Target, a bacterial DUF2283 domain-containing protein: MSPRKQPIGFEISTSARDDGTIEAVYIYFAHKPVASTREIKGDALLADFDAQGNIIGFEILAPVKFSDILDLVEPPRRAPFEKFVRQAAPPSLVHA

Starting minibinder: LRALRARFRRAFREAFRAAAAGLSDSLRAVAREVVEFYERIVESLERDPDFEIVSPYFDARPSDDGNSVEFRLRFFLREKPDDQ

Here is the predicted structure of the unmutated complex.
């Protein structure tokens, strides 16, 4: 008997302002307290980590390339993440 | 899969209508773009040969002053069994 792999969770949070802008997009892999935040690409891309150094999620504040965010995703999540982001992400957030 | 998508899409429309009531044209346009983004995620994953979408949840919460809306899409992905 091979147990099924556990489901992989995602949460996307998007703040839209009344001036017609998207303030930020967060993509979360886990609902854990943030222990540290690291700038990955200036003020455009921030990554959040737990106390063990595992990535919890990231914040997109300005347009980024798809390769910038895919590299942040740990291997077990990488394939499912790539599928939904590549097909669904608007160009105003993520470029090829 | 069809029934899940229909219920989820209805919840999207209801949340968007509630959040859009009394909002500026600019906020409504952005809110619609966000909702369409989330719908594309769910539609893409429903068609995926390798994964199934589990327990999708959508929430839209306008601010008290009506100047912003926060949207959330939560879901899980589970690999489809190889022996299916």
């Amino acid at each position: 008997m091979s147990p099924r792999k556990q489901p992989i969770g995602f949460e996307i949070s998007t703040s839209a302002r009344d001036d017609g802008t998207i303030e930020a997009v967060y993509i979360y892999f886990a609902h854990k307290p943030v222990a540290s935040t690291r700038e990955i690409k200036g003020d455009a891309l921030l990554a959040d980590f737990d106390a063990q150094g595992n990535i919890i999620g990231f914040e997109i504040l300005a347009p980024v390339k798809f390769s910038d965010i895919l590299d942040l995703v740990e291997p077990p999540r990488r394939a499912p993440f790539e599928k939904f982001v590549r097909q669904a992400a608007p160009p105003s957030l993520v470029h090829a | 899969l069809r029934a899940l998508r229909a219920r989820f899409r209805r919840a999207f429309r209801e949340a968007f209508r509630a959040a859009a009531a009394g909002l500026s044209d600019s906020l409504r346009a952005v809110a619609r773009e966000v909702v369409e983004f989330y719908e594309r995620i769910v539609e893409s994953l429903e068609r995926d040969p390798d994964f199934e979408i589990v327990s999708p949840y959508f929430d839209a919460r306008p601010s008290d002053d009506g100047n912003s809306v926060e949207f959330r899409l939560r879901f899980f992905l589970r690999e489809k069994p190889d022996d299916q």

All structures and binding effects described here come from computational prediction, not from experiment.

## Trial 1

Judged against the starting design, the F37R/D50R/F75I variant's predicted hold on the target is looser. Binder Asp50 forms a salt bridge with target Lys83, whereas Arg50 puts a like charge beside it. Binder Ile75 keeps the backbone hydrogen bond to target Phe10 but no longer packs against it, and Arg37 trades target Ala89 and Pro90 for Gln87. Repulsion and lost aromatic packing are both plausible costs.

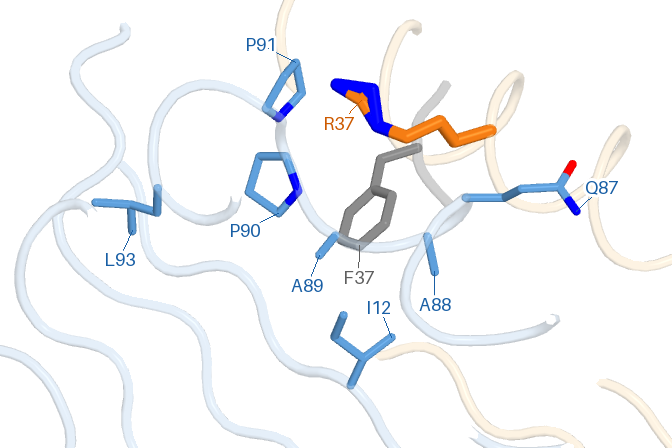
F37R near target Gln87, Ala88 and Pro90, with the old side chain gray, the new one orange and target residues blue. Here and below, any dashes link polar atoms that lie close in one sampled model; only those that persist from model to model count as bonds in the text.

## Trial 2

In silico, the R40G/I41T/L73F variant's affinity declines sharply relative to the starting design. Glycine removes binder Arg40's packing and hydrogen bond with target Ala88. The smaller, polar Thr41 bonds to the backbone of target Gln87 but gives up Phe84. Binder Phe73 gains contact with target Ile12, yet Val30 and Val34 lose contacts, suggesting that the ring displaces the binder's helix.

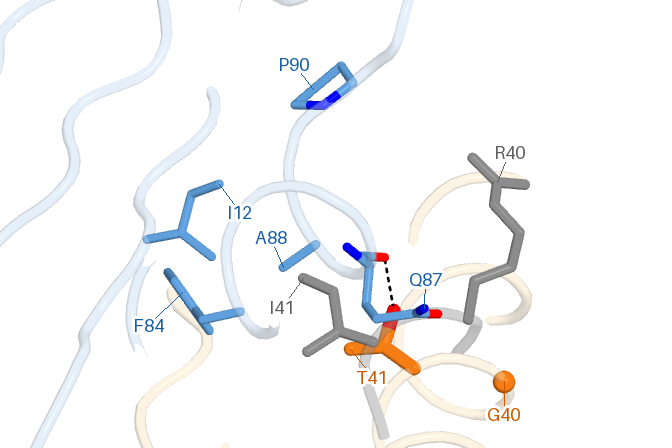
R40G and I41T near target Phe84, Gln87 and Ala88.

## Trial 3

After F37R/F51Y/F71V, the binder is predicted to hold the target more tightly than the starting design does. Binder Tyr51 reaches target Phe84 as well as Pro80, Val71 preserves the backbone bond to target Thr14, and Arg37 lies against target Gln87, Ala88 and Pro90. Wider coverage of Phe84 may help, although no mutation is isolated. F37R also appears in trial 1, so that decline more likely stems from its companions. This variant becomes the working design.

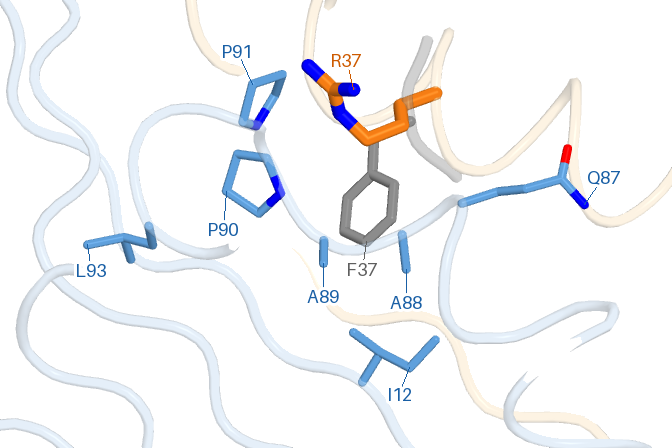
F37R beside target Gln87, Ala88 and Pro90.

## Trial 4

Applied to the working design, S26L/V34T/S68G is predicted to disfavor binding. Binder Gly68 loses serine's packing against target Arg17, and glycine generally makes strands less stable. Thr34 still meets target Thr14, but brings a hydroxyl to a previously nonpolar position. Leu26's new contact with target Asp19 apparently does not compensate.

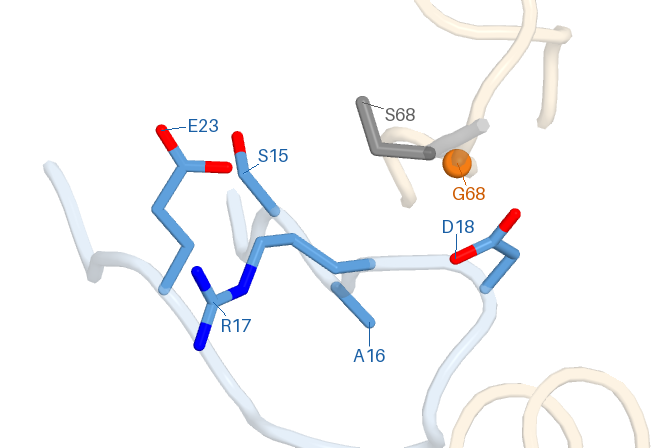
S68G near target Ala16, Arg17 and Asp18.

## Trial 5

L27A/F75L/F76Q, when placed in the working design, shifts computed binding unfavorably. Binder Leu75 packs against target Phe84 instead of Phe10, losing the same aromatic pairing as in trial 1. Gln76 keeps target Pro7 and Gly9 but not Ile8, while Ala27 still touches target Asp18.

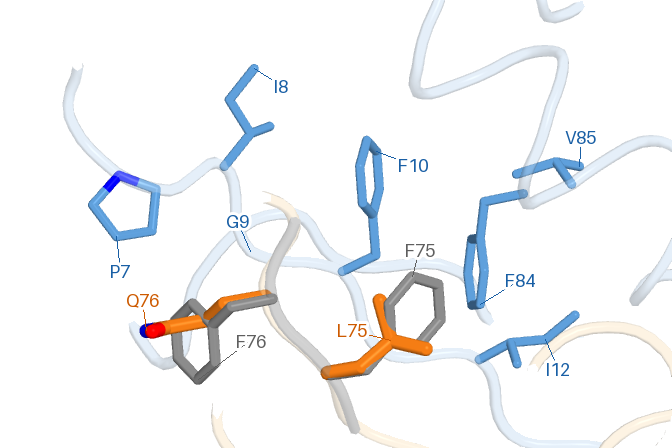
F75L and F76Q near target Pro7, Ile8, Gly9, Phe10 and Phe84.

## Trial 6

Of the working design and the L45F/V71T/F75I variant, the better predicted binder is the working design. Binder Ile75 again loses packing against target Phe10, which strengthens the inference that this position needs its ring. Thr71 keeps the backbone bond to target Thr14. The bulkier Phe45 extends to target Lys83, while neighboring binder Asp48 loses target Phe84.

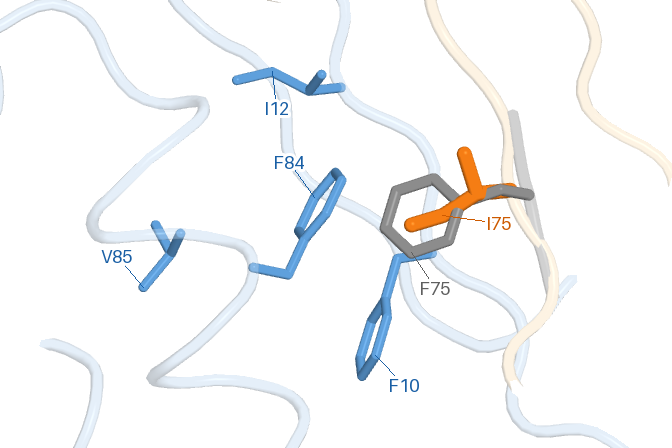
F75I near target Phe10 and Phe84.

## Trial 7

Judged against the working design, the I41M/N67R/L77I variant's modelled hold is firmer. Binder Arg67 retains asparagine's backbone bond to target Asp18 and adds a salt bridge to it, despite the like charge of target Arg17 nearby. Ile77, a branched residue well suited to strands, adds target Pro80 to leucine's contacts with Phe10 and Phe84. Met41 covers the same target residues as isoleucine: Phe84, Gln87 and Ala88. Either new contact could contribute, and all three mutations are carried forward.

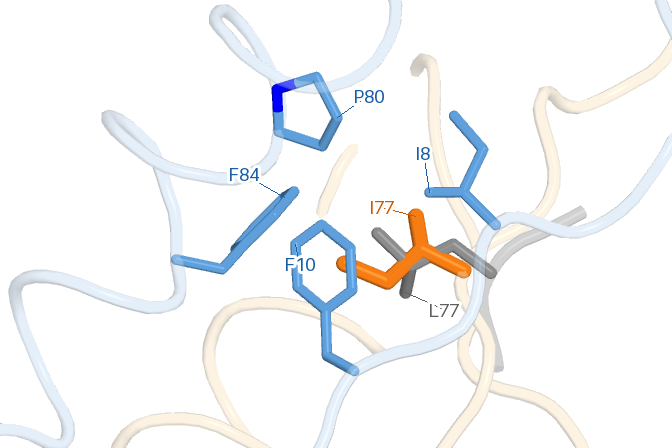
L77I among target Ile8, Phe10, Pro80 and Phe84.

## Trial 8

In silico, the L45Y/Y51D/I77F variant's affinity falls far below that of the working design. Binder Tyr51 rests on target Pro80, Lys83 and Phe84, whereas the short, charged Asp51 makes no lasting contact. Phe77 gains packing on target Ile8 but leaves Phe84, and Tyr45 exchanges packing on Phe84 for a bond to its backbone and contact with Lys83. Stripping the nonpolar cover from Phe84 is a likely cause.

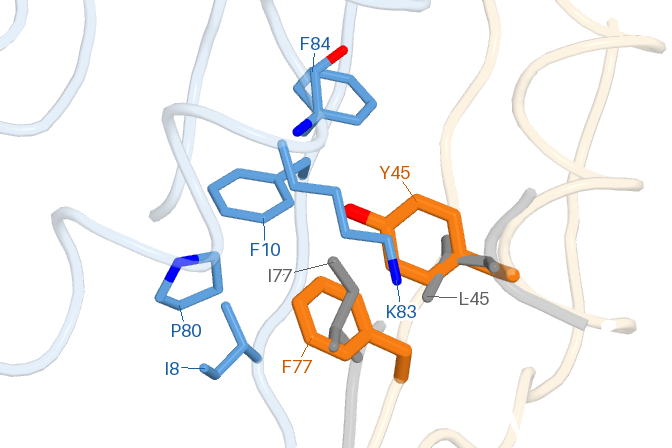
I77F and L45Y near target Phe10, Pro80, Lys83 and Phe84.

## Trial 9

After S44I/L45V/L73I, the binder is expected to hold on about as tightly as the working design, which is retained. Binder Ile44 replaces a hydrogen bond to target Gln87 with packing on Gln87 and Phe84. Val45 still meets Phe84, and Ile73 packs on target Ile12 while keeping its backbone bond. These positions seem to accept modest aliphatic substitutions.

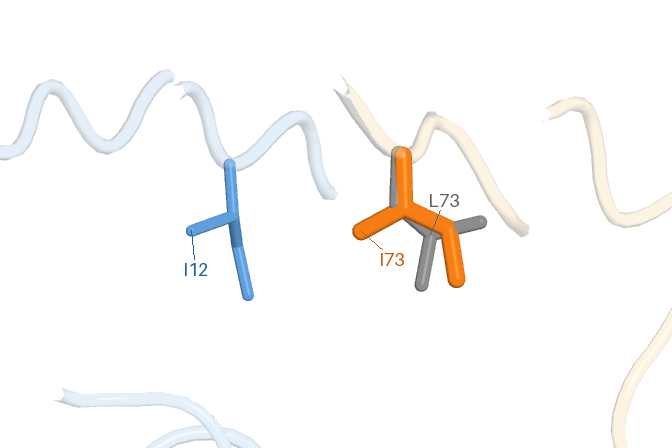
L73I beside target Ile12.

## Trial 10

Applied to the working design, S68Q/R74Q/E79Q is binding-neutral in the prediction and is not adopted. Binder Gln74 gives up arginine's contacts with target His31 but hydrogen-bonds to target Glu11. Gln68 maintains packing on target Arg17, and Gln79 picks up target Lys5. The His31 contact appears replaceable.

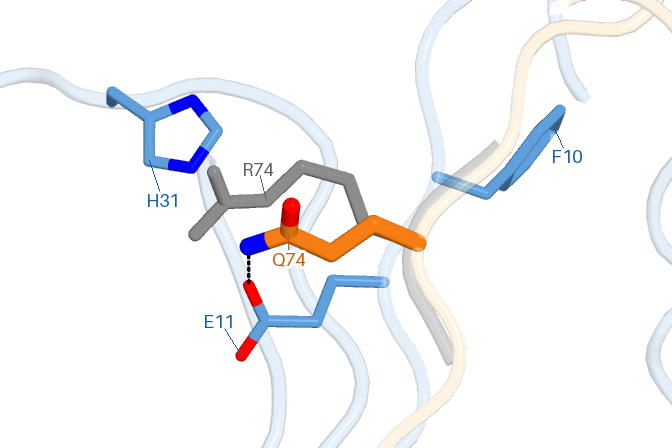
R74Q near target Glu11 and His31.

## Trial 11

L45D/R74I/I77V, when placed in the working design, leaves predicted binding where it is and is set aside. Binder Val77 reproduces isoleucine's contacts, and Ile74 keeps target Glu11 without His31. Even Asp45 still touches target Phe84, while binder Asp50 forms a salt bridge with target Lys83 that may offset any loss. Size may matter more than hydrophobicity at position 45.

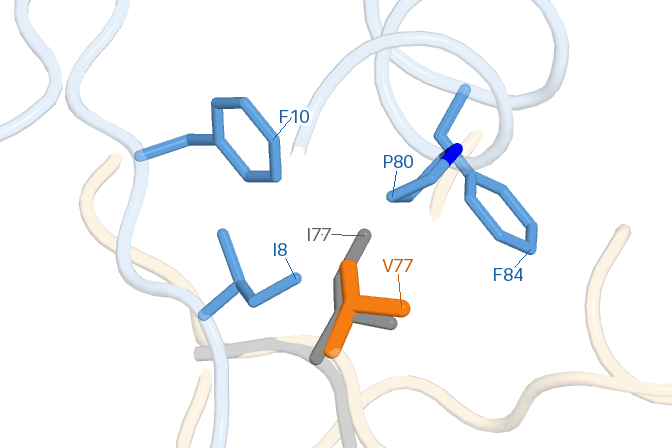
I77V among target Ile8, Phe10, Pro80 and Phe84.

## Trial 12

Between the working design and the L27G/L45V/F76L variant, neither is the better predicted binder, so the working design stands. Binder Leu76 keeps only target Pro7, losing Ile8 and Gly9, and Val45 stays on target Phe84. Gly27 swaps packing on target Asp18 for a backbone bond, and binder Ser24 also bonds to Asp18. Tolerance of smaller residues at 27 and 76 points toward F75L as the main liability in trial 5.

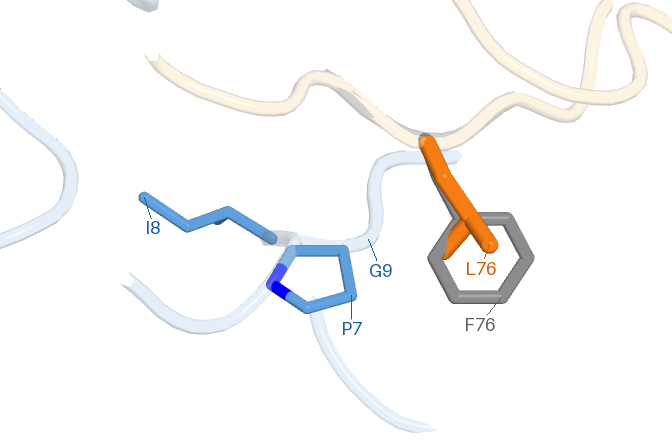
F76L beside target Pro7, Ile8 and Gly9.

## Trial 13

Judged against the working design, the L45Y/V69H/L73F variant's predicted hold is much looser. The binder shifts on the target, and two backbone bonds between the paired strands disappear: binder 69 to target Ala16 and binder 73 to target Ile12. His69 bonds to target Asp18 instead, Phe73 only grazes the strand, and Tyr45 leaves target Phe84 for Lys83. The larger rings probably cannot be accommodated with the strands paired as before.

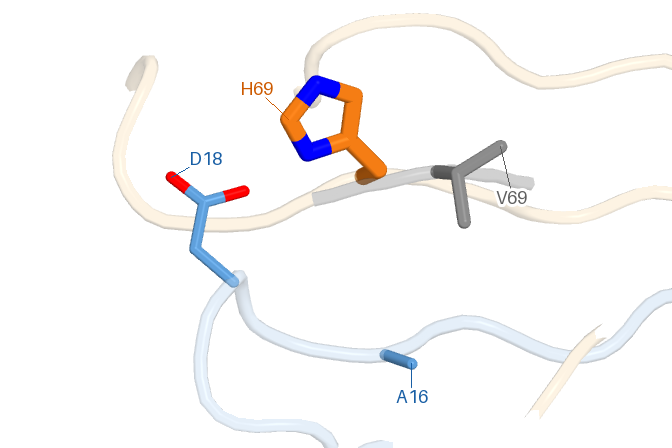
V69H near target Ala16 and Asp18.

## Trial 14

In silico, the R67A/F75R/I77F variant's affinity drops steeply relative to the working design. No reliable binding arrangement emerges, so new contacts cannot be assigned. Binder Ala67 cannot form the salt bridge to target Asp18, Arg75 puts a charge where a ring met target Phe10, and Phe77 repeats an enlargement from trial 8. Both ends of the pairing strand may be weakened at once.

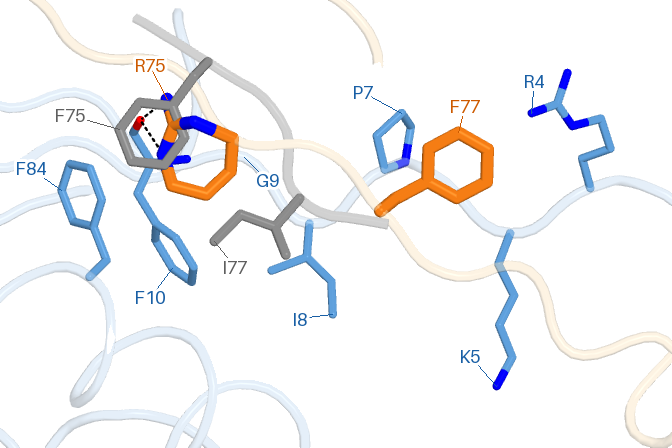
I77F and F75R with target Ile8, Phe10 and Phe84.

## Trial 15

After V34H/D48V/L73N, the binder is modelled to hold on far more loosely than the working design. Binder Val48 loses aspartate's salt bridge to target Lys83 and its contact with Phe84. His34 still touches target Thr14 and Asn73 still bonds to target Ile12, but binder Tyr38 loses its packing on Ile12 and its bond to the Thr14 backbone. Polar groups at 34 and 73 may disturb the nonpolar packing around Tyr38.

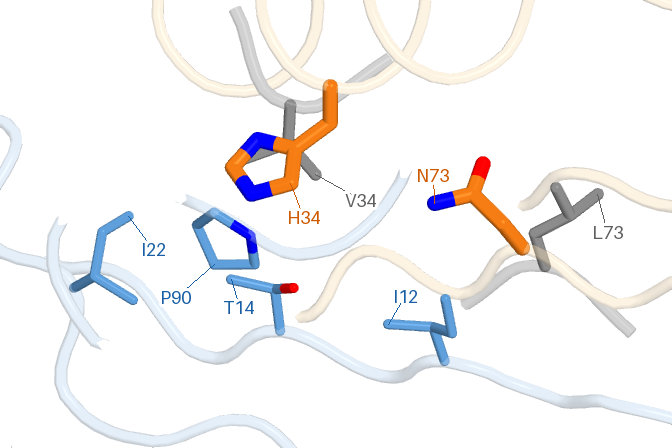
L73N and V34H near target Ile12, Thr14 and Ile22.

## Trial 16

Applied to the working design, M41Y/R72L/R74H strongly disfavors predicted binding. Binder Tyr41 touches the same target residues as methionine, but Ser44 loses its bond to target Gln87, and Leu45 and Asp48 both lose target Phe84. The rigid ring may pry the helices apart. On the binder's strand, Leu72 moves from target Ser13 to Glu11, and His74 loses target His31, a loss tolerated in trials 10 and 11.

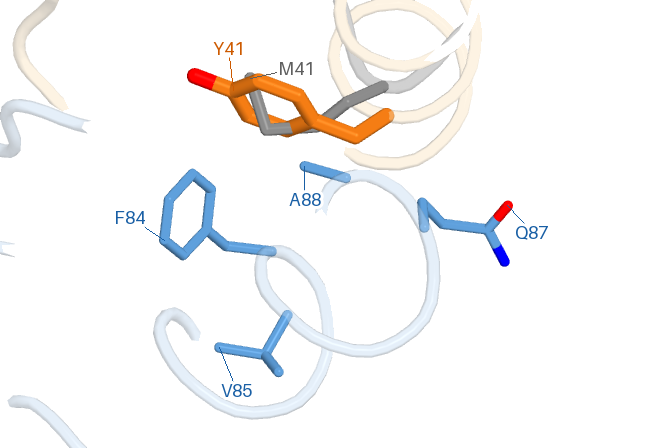
M41Y beside target Phe84, Gln87 and Ala88.

## Trial 17

L27D/V71L/D82Q, when placed in the working design, shifts predicted binding unfavorably. Binder Asp27 sets a negative charge beside target Asp18, where leucine simply packed, so repulsion is a reasonable explanation. Leu71 keeps the backbone bond to target Thr14, and binder position 82 has no persistent contact before or after; the contacts say little about either.

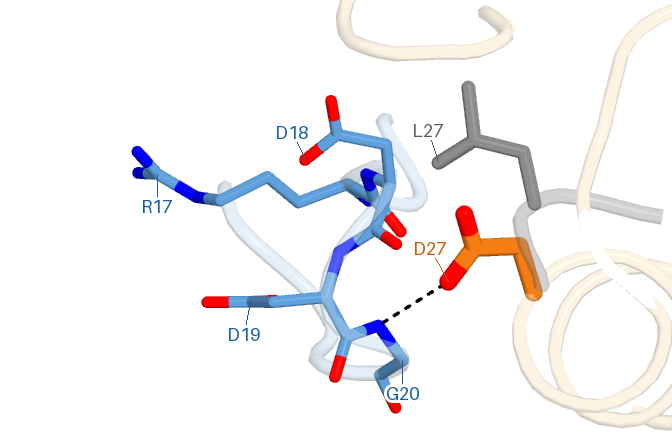
L27D near target Arg17, Asp18 and Asp19, with the previous binder superimposed on the new pose.

## Final design

The best design is that of trial 7, carrying F37R/I41M/F51Y/N67R/F71V/L77I. It is predicted to bind better than the starting design, and its interface is modelled with confidence.

Final sequence: LRALRARFRRAFREAFRAAAAGLSDSLRAVAREVVERYERMVESLERDPDYEIVSPYFDARPSDDGRSVEVRLRFFIREKPDDQ

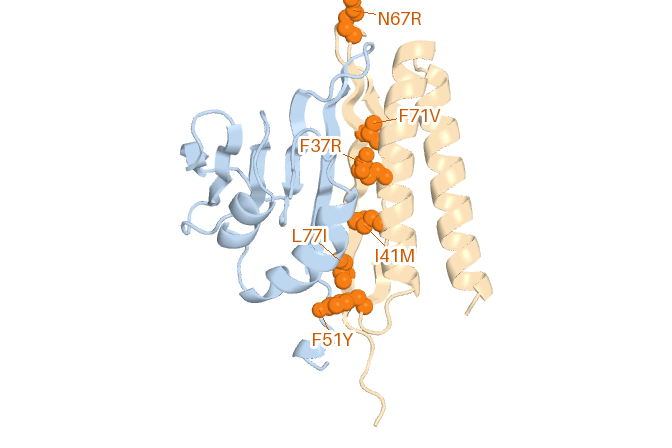
The whole final complex, with the target pale blue, the binder pale orange and side chains that differ from the start as orange spheres.

The predictions favor a binder strand whose residues 67, 69, 71, 73, 75 and 77 make backbone bonds to target Asp18, Ala16, Thr14, Ile12, Phe10 and Ile8, respectively. They favor arginine at 67, valine at 69 and 71, leucine or isoleucine at 73, phenylalanine at 75, and isoleucine or valine at 77. Binder positions 74 and 76 are more permissive.

Alongside this strand, binder Val34 and Tyr38 meet target Thr14, and Arg37 lies along target Ala88 to Pro91. Target Phe84 appears best covered by methionine at 41, a compact residue at 45 and tyrosine at 51, with Asp48 pairing with target Lys83.

Because mutations are tested in groups, these preferences are inferences. The predictions argue against rings at binder positions 41, 45, 69, 73 and 77, polar residues at 34 and 73, removal of the ring at 51 or 75, and like charges beside target Asp18 or Lys83.